# Mutating a nanobody against a nitrite reductase subunit

The target is the small subunit of assimilatory nitrite reductase [NAD(P)H] from Paenibacillaceae.

Target sequence: MLHPVAEQLVCFYEIGNIDDFPKKVGRVVCVEETEVALFRLDDDQFYAVANRNPHPRGGTLVDGIVSDLFLYDPLYDWKISLVDGTVQAPDRGQVEVYPVVVEGKTVKLGLPACDNFLS

Starting nanobody, numbered sequentially: QVQLQESGGGLVQAGGSLRLSCAASGIIISTHYAAWYRQTPGKQRERIAIILIGGKTKYVDSVKGRFTISRDDAKNTMYLQMNSLIPEDTAVYYCNLFRFPGDLVEDFWGRGTQVTVSS

Backbone model:
């Protein structure tokens, strides 16, 4: 079921100003010990994925090349959707994707809620 | 059609153990965040354990050290091992899969299984 991001599923953290992020260049952002590769696209849309290559041999994703809505990883040339984190055929895999919202000029990264505030 | 089915709930004496299972069909567990929630009457549903897409697990303080979330990708099933149960653990337990396509949430829920811990 698709719906807007719900607070009880996601905690948002301020990670900077929109002007701090060059277009189509990956930036490492660390929040709550989670290392994220953040990519800003031409329309001021942001996409965030775990900075951990889904390839069995590992590595990072931040130095990958973005074209359209796909990330081409820097080590193995795997094509990864920035929208849902799926590795495209013929390869197989999944990368964790995080929501990013922009409020005014403030960029916020969403992480799955750690929960204690729901009880 | 996506279906999540919990099993393994029931009545257990305090100090005992249960293992809950969540079998998924029509969806691949390893491509989503996988979580267990619980709910007591009159309270909001609480996320108590989560597996991130990369496999890292997190727990609320009230269950940390007693509960273990896991998954078996070959069986497309996730589990919650619950040890050292106390009456306060009495609740309906739900399995949940979710991810963030873009700035939306796609989530799926099981029907729930009752766990009752008697003193």
């Amino acid at each position: 079921m698709l719906h807007p991001v719900a607070e009880q599923l996601v905690c948002f953290y301020e990670i900077g100003n929109i002007d701090d992020f060059p277009k189509k260049v990956g930036r490492v952002v660390c929040v709550e010990e989670t290392e994220v590769a953040l990519f800003r696209l031409d329309d001021d849309q942001f996409y965030a994925v775990a900075n951990r290559n889904p390839h069995p041999r590992g590595g990072t994703l931040v130095d990958g090349i973005v074209s359209d809505l796909f990330l081409y990883d820097p080590l193995y040339d795997w094509k990864i959707s920035l929208v849902d984190g799926t590795v495209q055929a013929p390869d197989r895999g999944q990368v964790e994707v995080y929501p990013v919202v922009v409020e005014g000029k403030t960029v916020k990264l969403g992480l799955p809620a750690c929960d204690n505030f729901l009880s | 059609q996506v279906q999540l089915q919990e099993s393994g709930g029931g009545l257990v004496q305090a100090g005992g153990s249960l293992r809950l299972s969540c079998a998924a069909s029509g969806i691949i567990i390893s491509t989503h965040y996988a979580a267990w929630y619980r709910q007591t009457p009159g309270k909001q549903r609480e996320r108590i354990a989560i597996i991130l897409i990369g496999g890292k697990t997190k727990y609320v303080d009230s269950v940390k050290g007693r509960f273990t979330i896991s998954r078996d990708d070959a069986k497309n099933t996730m589990y919650l091992q619950m040890n050292s149960l106390i009456p306060e653990d009495t609740a309906v337990y739900y399995c949940n899969l979710f991810r963030f396509p873009g700035d939306l949430v796609e989530d799926f829920w099981g029907r729930g299984t009752q766990v009752t811990v008697s003193s």

All structures and binding effects described here are computed rather than measured.

## I53→Q

Binder I53, in CDR2, rests against target Q94 and E96. With glutamine there, the binder is predicted to outperform the starting sequence. Q53 still touches E96 and hydrogen-bonds to the target's V97 backbone, suggesting that an amide suits this polar patch. The variant becomes the parent sequence.

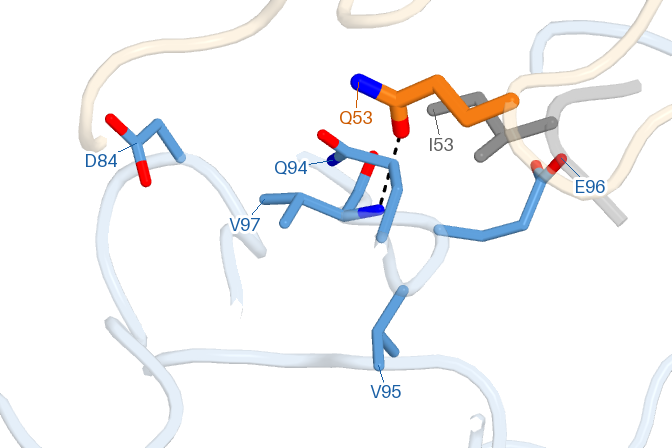
I53→Q near target Q94, E96 and V97, with the old side chain gray, the new one orange and target residues blue. These views use one predicted model apiece and draw its polar contacts as dashes; the discussion ignores those that don't recur across predictions.

## T31→Q/Y33→F

In CDR1, T31 grazes target T86 and Q94, while Y33 contacts P112 and hydrogen-bonds to E96 and the V97 backbone. The double variant is predicted to outbind the parent sequence, and replaces it. Q31 meets target Q94, and F33 lies against E96, Y98 and P112. The tyrosine hydroxyl appears dispensable, though neither mutation can be credited alone.

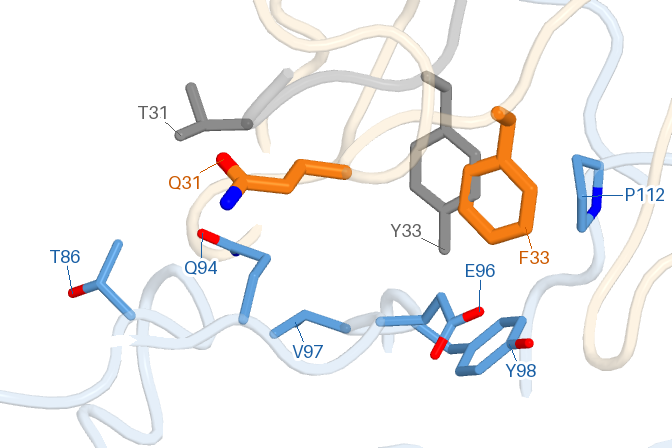
T31→Q/Y33→F beside target Q94, E96, Y98 and P112.

## D107→T

D107, in CDR3, pairs backbones with target M1 and hydrogen-bonds to H3. Threonine is expected to lower affinity. The pairing survives but the H3 bond disappears, a plausible cause of the decline.

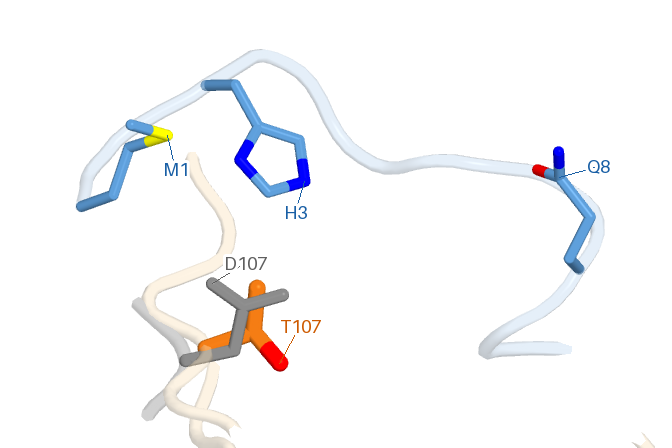
D107→T with target M1, H3 and Q8.

## F33→V/K56→M

Binder F33 contacts target E96, Y98 and P112, and K56 in CDR2 forms a salt bridge with target E33. The modelled variant falls far below the parent sequence. V33 has no steady partner, and M56 only brushes E96. Losing the ring, the charge pair or both could be responsible.

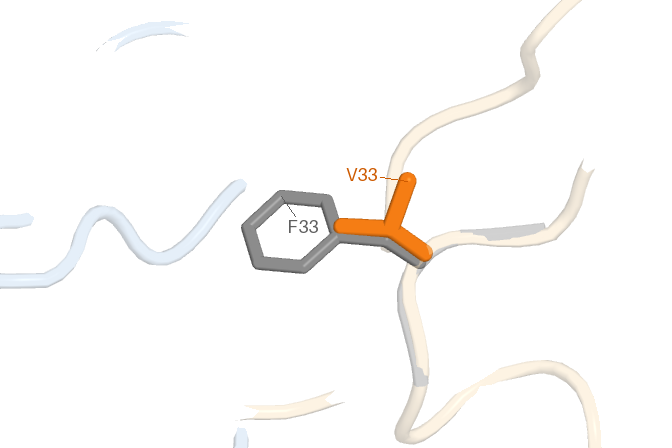
F33→V, with the old binder laid onto the new pose and no target residue close enough to draw.

## V105→I/D107→K

In CDR3, V105 pairs backbones with target H3 and touches V5 and Q8, while D107 bonds to M1 and H3. This variant is predicted to underperform the parent sequence. I105 touches target V5 and A6, and K107 touches L9, but both positions lose their hydrogen bonds, probably loosening the hold on the target's first strand.

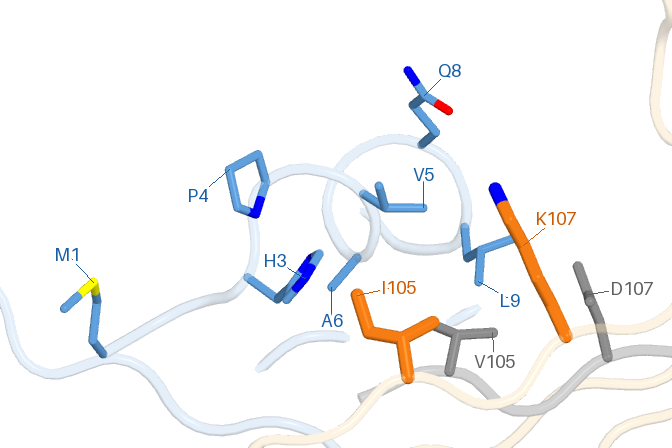
V105→I/D107→K along target M1, H3, V5, A6 and L9.

## F100→R

F100, in CDR3, sits among target V10, V97, P99 and P112. Arginine is expected to lower affinity sharply. The variant cannot be placed reliably on the target, perhaps because this nonpolar site offers nothing to compensate a buried charge.

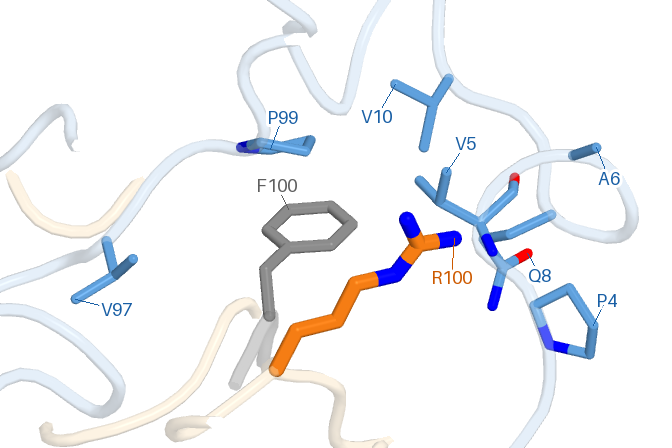
F100→R laid onto the earlier pose, near target V5, V10, V97 and P99.

## F100→P

Proline now replaces the same ring in its hydrophobic cluster. The binder is predicted to perform far worse than the parent sequence, again without a dependable binding geometry. Proline probably fills too little space and may distort the loop.

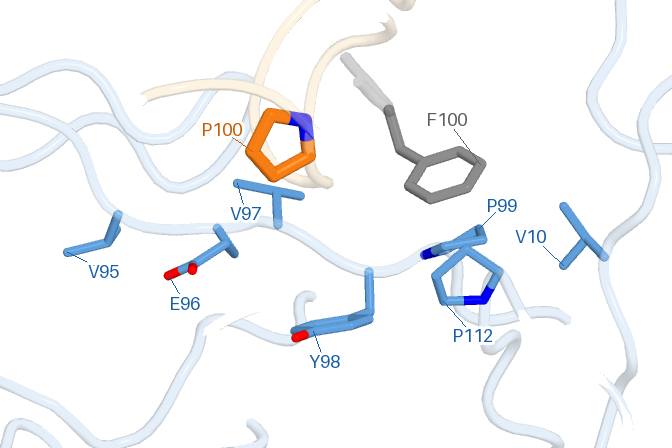
F100→P laid onto the earlier pose, near target V10, V97, P99 and P112.

## P101→I

The neighboring binder residue, P101, makes only glancing contact with target L2, V83 and D84. With isoleucine, the binder is computed to outbind the parent sequence, and the mutation is kept. I101 rests against D84, and binder D103 gains a backbone hydrogen bond with target V5. Removing proline's constraint may let the loop settle better.

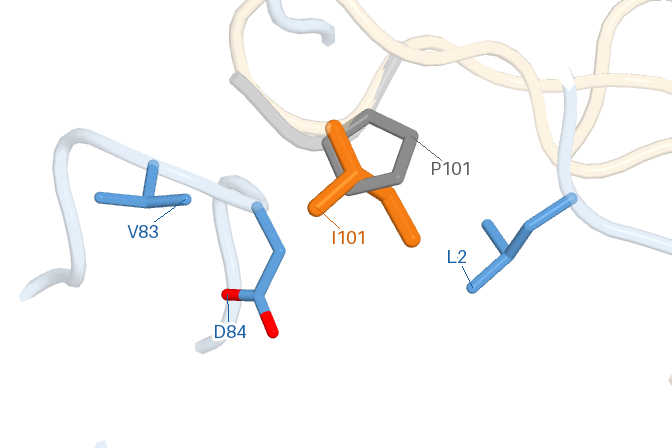
P101→I beside target L2, V83 and D84.

## Q53→T

In the current parent sequence, Q53 only skims target R52 and E96. Threonine is expected to leave affinity about the same. T53 hydrogen-bonds to target Y98 without evident benefit, and glutamine stays.

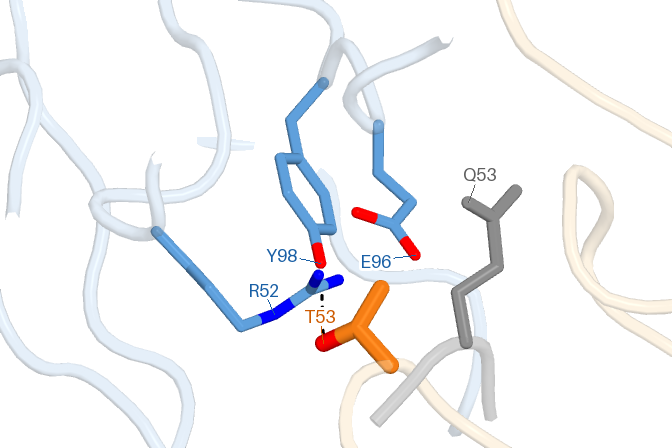
Q53→T with target R52, E96 and Y98.

## Q53→H/D107→L

These mutations replace the lightly engaged Q53 and the aspartate bonded to target M1 and H3. The modelled binder underperforms the parent sequence. H53 meets target E96, while L107 touches H3 and L9 but forms neither hydrogen bond. That loss echoes the earlier mutations at 107, although histidine may also contribute.

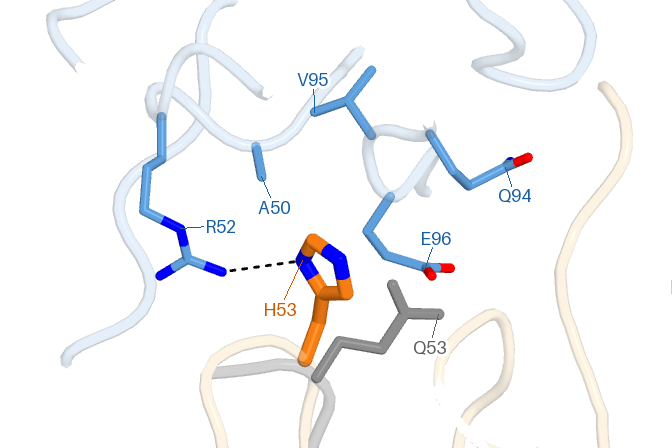
Q53→H near target R52, Q94 and E96.

## E106→N

E106, in CDR3, lies against target L2. The asparagine variant matches the parent sequence in predicted binding and is not retained. N106 keeps that contact and adds a hydrogen bond to the target's M1 backbone, so the negative charge seems unnecessary.

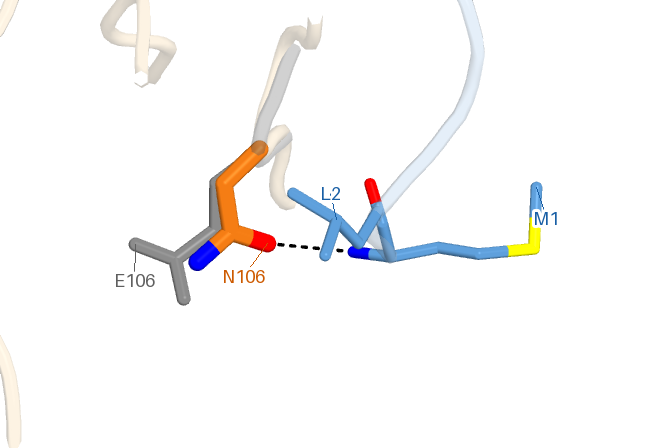
E106→N beside target M1 and L2.

## F98→V

F98, in CDR3, leans on target P112. Valine is expected to reduce affinity. V98 loses P112 and scarcely reaches target L9, suggesting that it is too short to replace the ring.

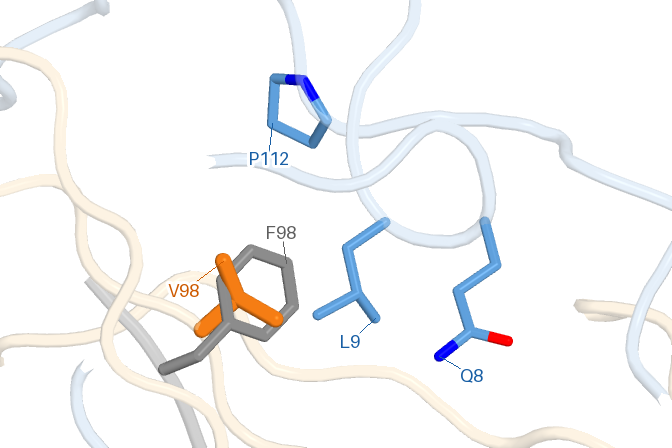
F98→V with target Q8, L9 and P112.

## F100→L/D107→I

Binder F100 now contacts target V5 as well as V10, V97, P99 and P112, while D107 holds M1 and H3. The variant is predicted to trail the parent sequence by a wide margin. L100 reaches only V10 and Y98, and I107 trades its hydrogen bonds for contact with L9. Two anchors appear weakened at once, so their effects cannot be separated.

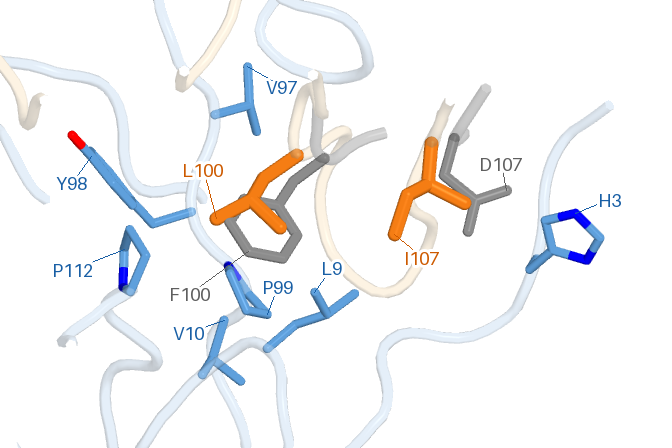
F100→L/D107→I among target H3, L9, V10, Y98 and P99.

## Y59→M/D103→H

Binder Y59 in CDR2 and D103 in CDR3 pair backbones with target L118 and V5, respectively. The variant is computed to bind about as well as the parent sequence, which stays unchanged. H103 preserves the V5 bond, whereas M59 merely grazes F117 and L118. The bond to the target's tail may matter little.

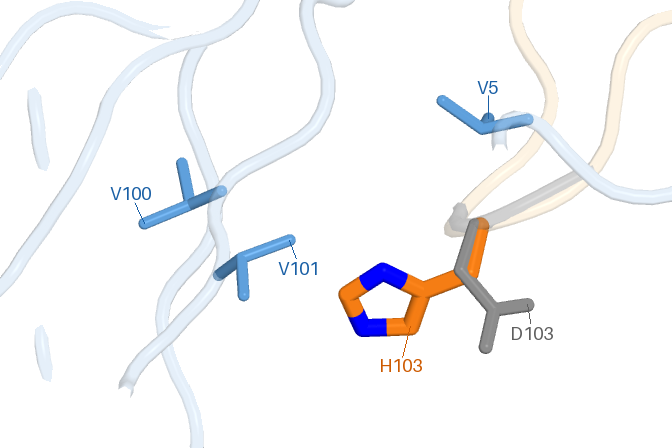
D103→H near target V5, V100 and V101.

## L104→V/V105→N

Binder L104 loosely borders target residues L2 through V5, while V105 contacts H3, V5 and Q8. Together the mutations are expected to weaken binding. V104 touches H3, and N105 keeps the backbone bond to H3 but loses valine's side-chain contacts. Backbone pairing alone may be insufficient here, though the mutation at 104 could share responsibility.

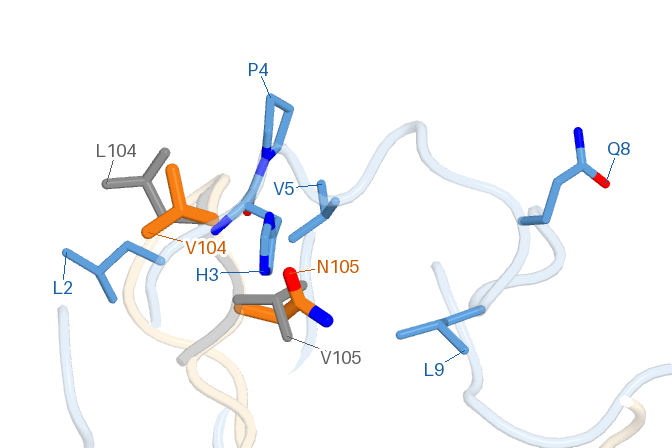
L104→V/V105→N along target L2, H3, V5 and Q8.

## L52→Y/D103→L

L52, in CDR2, touches target A113, and D103 engages target V5 through its backbone. This variant is predicted to outperform the parent sequence, and both mutations are kept. Y52 lies against target Y98 and P112 and hydrogen-bonds to the P112 backbone. L103 retains its backbone bond and adds contacts with V5, P99 and V101. Broader nonpolar contact at either site may explain the gain, which comes despite loss of the salt bridge from binder K56.

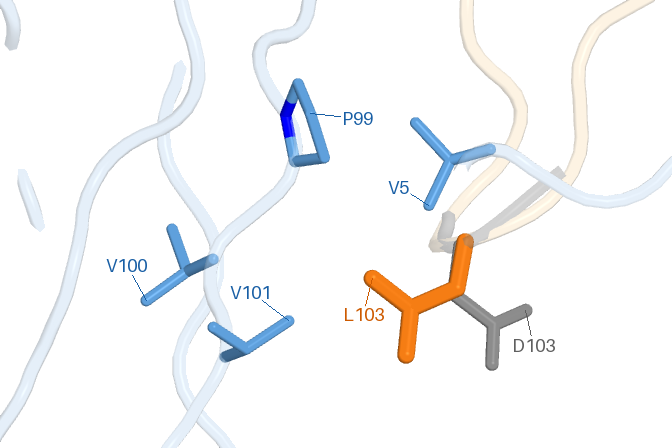
D103→L beside target V5, P99 and V101.

## The resulting design

The best design carries T31→Q/Y33→F/L52→Y/I53→Q/P101→I/D103→L. It has a confidently modelled interface and is predicted to bind far better than the starting nanobody.

Final sequence: QVQLQESGGGLVQAGGSLRLSCAASGIIISQHFAAWYRQTPGKQRERIAIIYQGGKTKYVDSVKGRFTISRDDAKNTMYLQMNSLIPEDTAVYYCNLFRFIGLLVEDFWGRGTQVTVSS

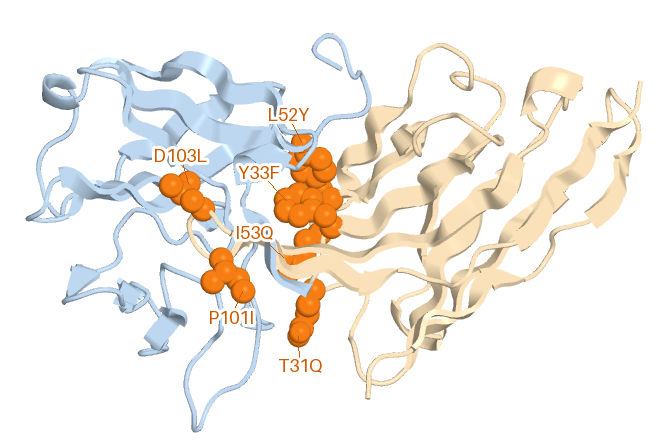
The final complex, with the target pale blue, the binder pale orange and the mutated side chains as orange spheres.

## What the target wants

The predictions favor aromatic rings around target P112, supplied by binder F33, Y52, F98 and especially F100, which also reaches V5, V10, V97 and P99. They also favor a CDR3 that pairs with the target's N-terminal backbone through positions 103, 105 and 107, with valine at 105 and aspartate at 107 to bond with target H3. Isoleucine suits 101, and leucine at 103 and glutamine at 31 each belong to a favorable pair of mutations. Positions 53 and 106 tolerate the polar replacements tested singly.

The predictions disfavor arginine or proline at 100, shrinking the rings, and exchanging the hydrogen bonds of D107 for nonpolar contact. An extra hydrogen bond at a lightly engaged position does not by itself promise a better binder.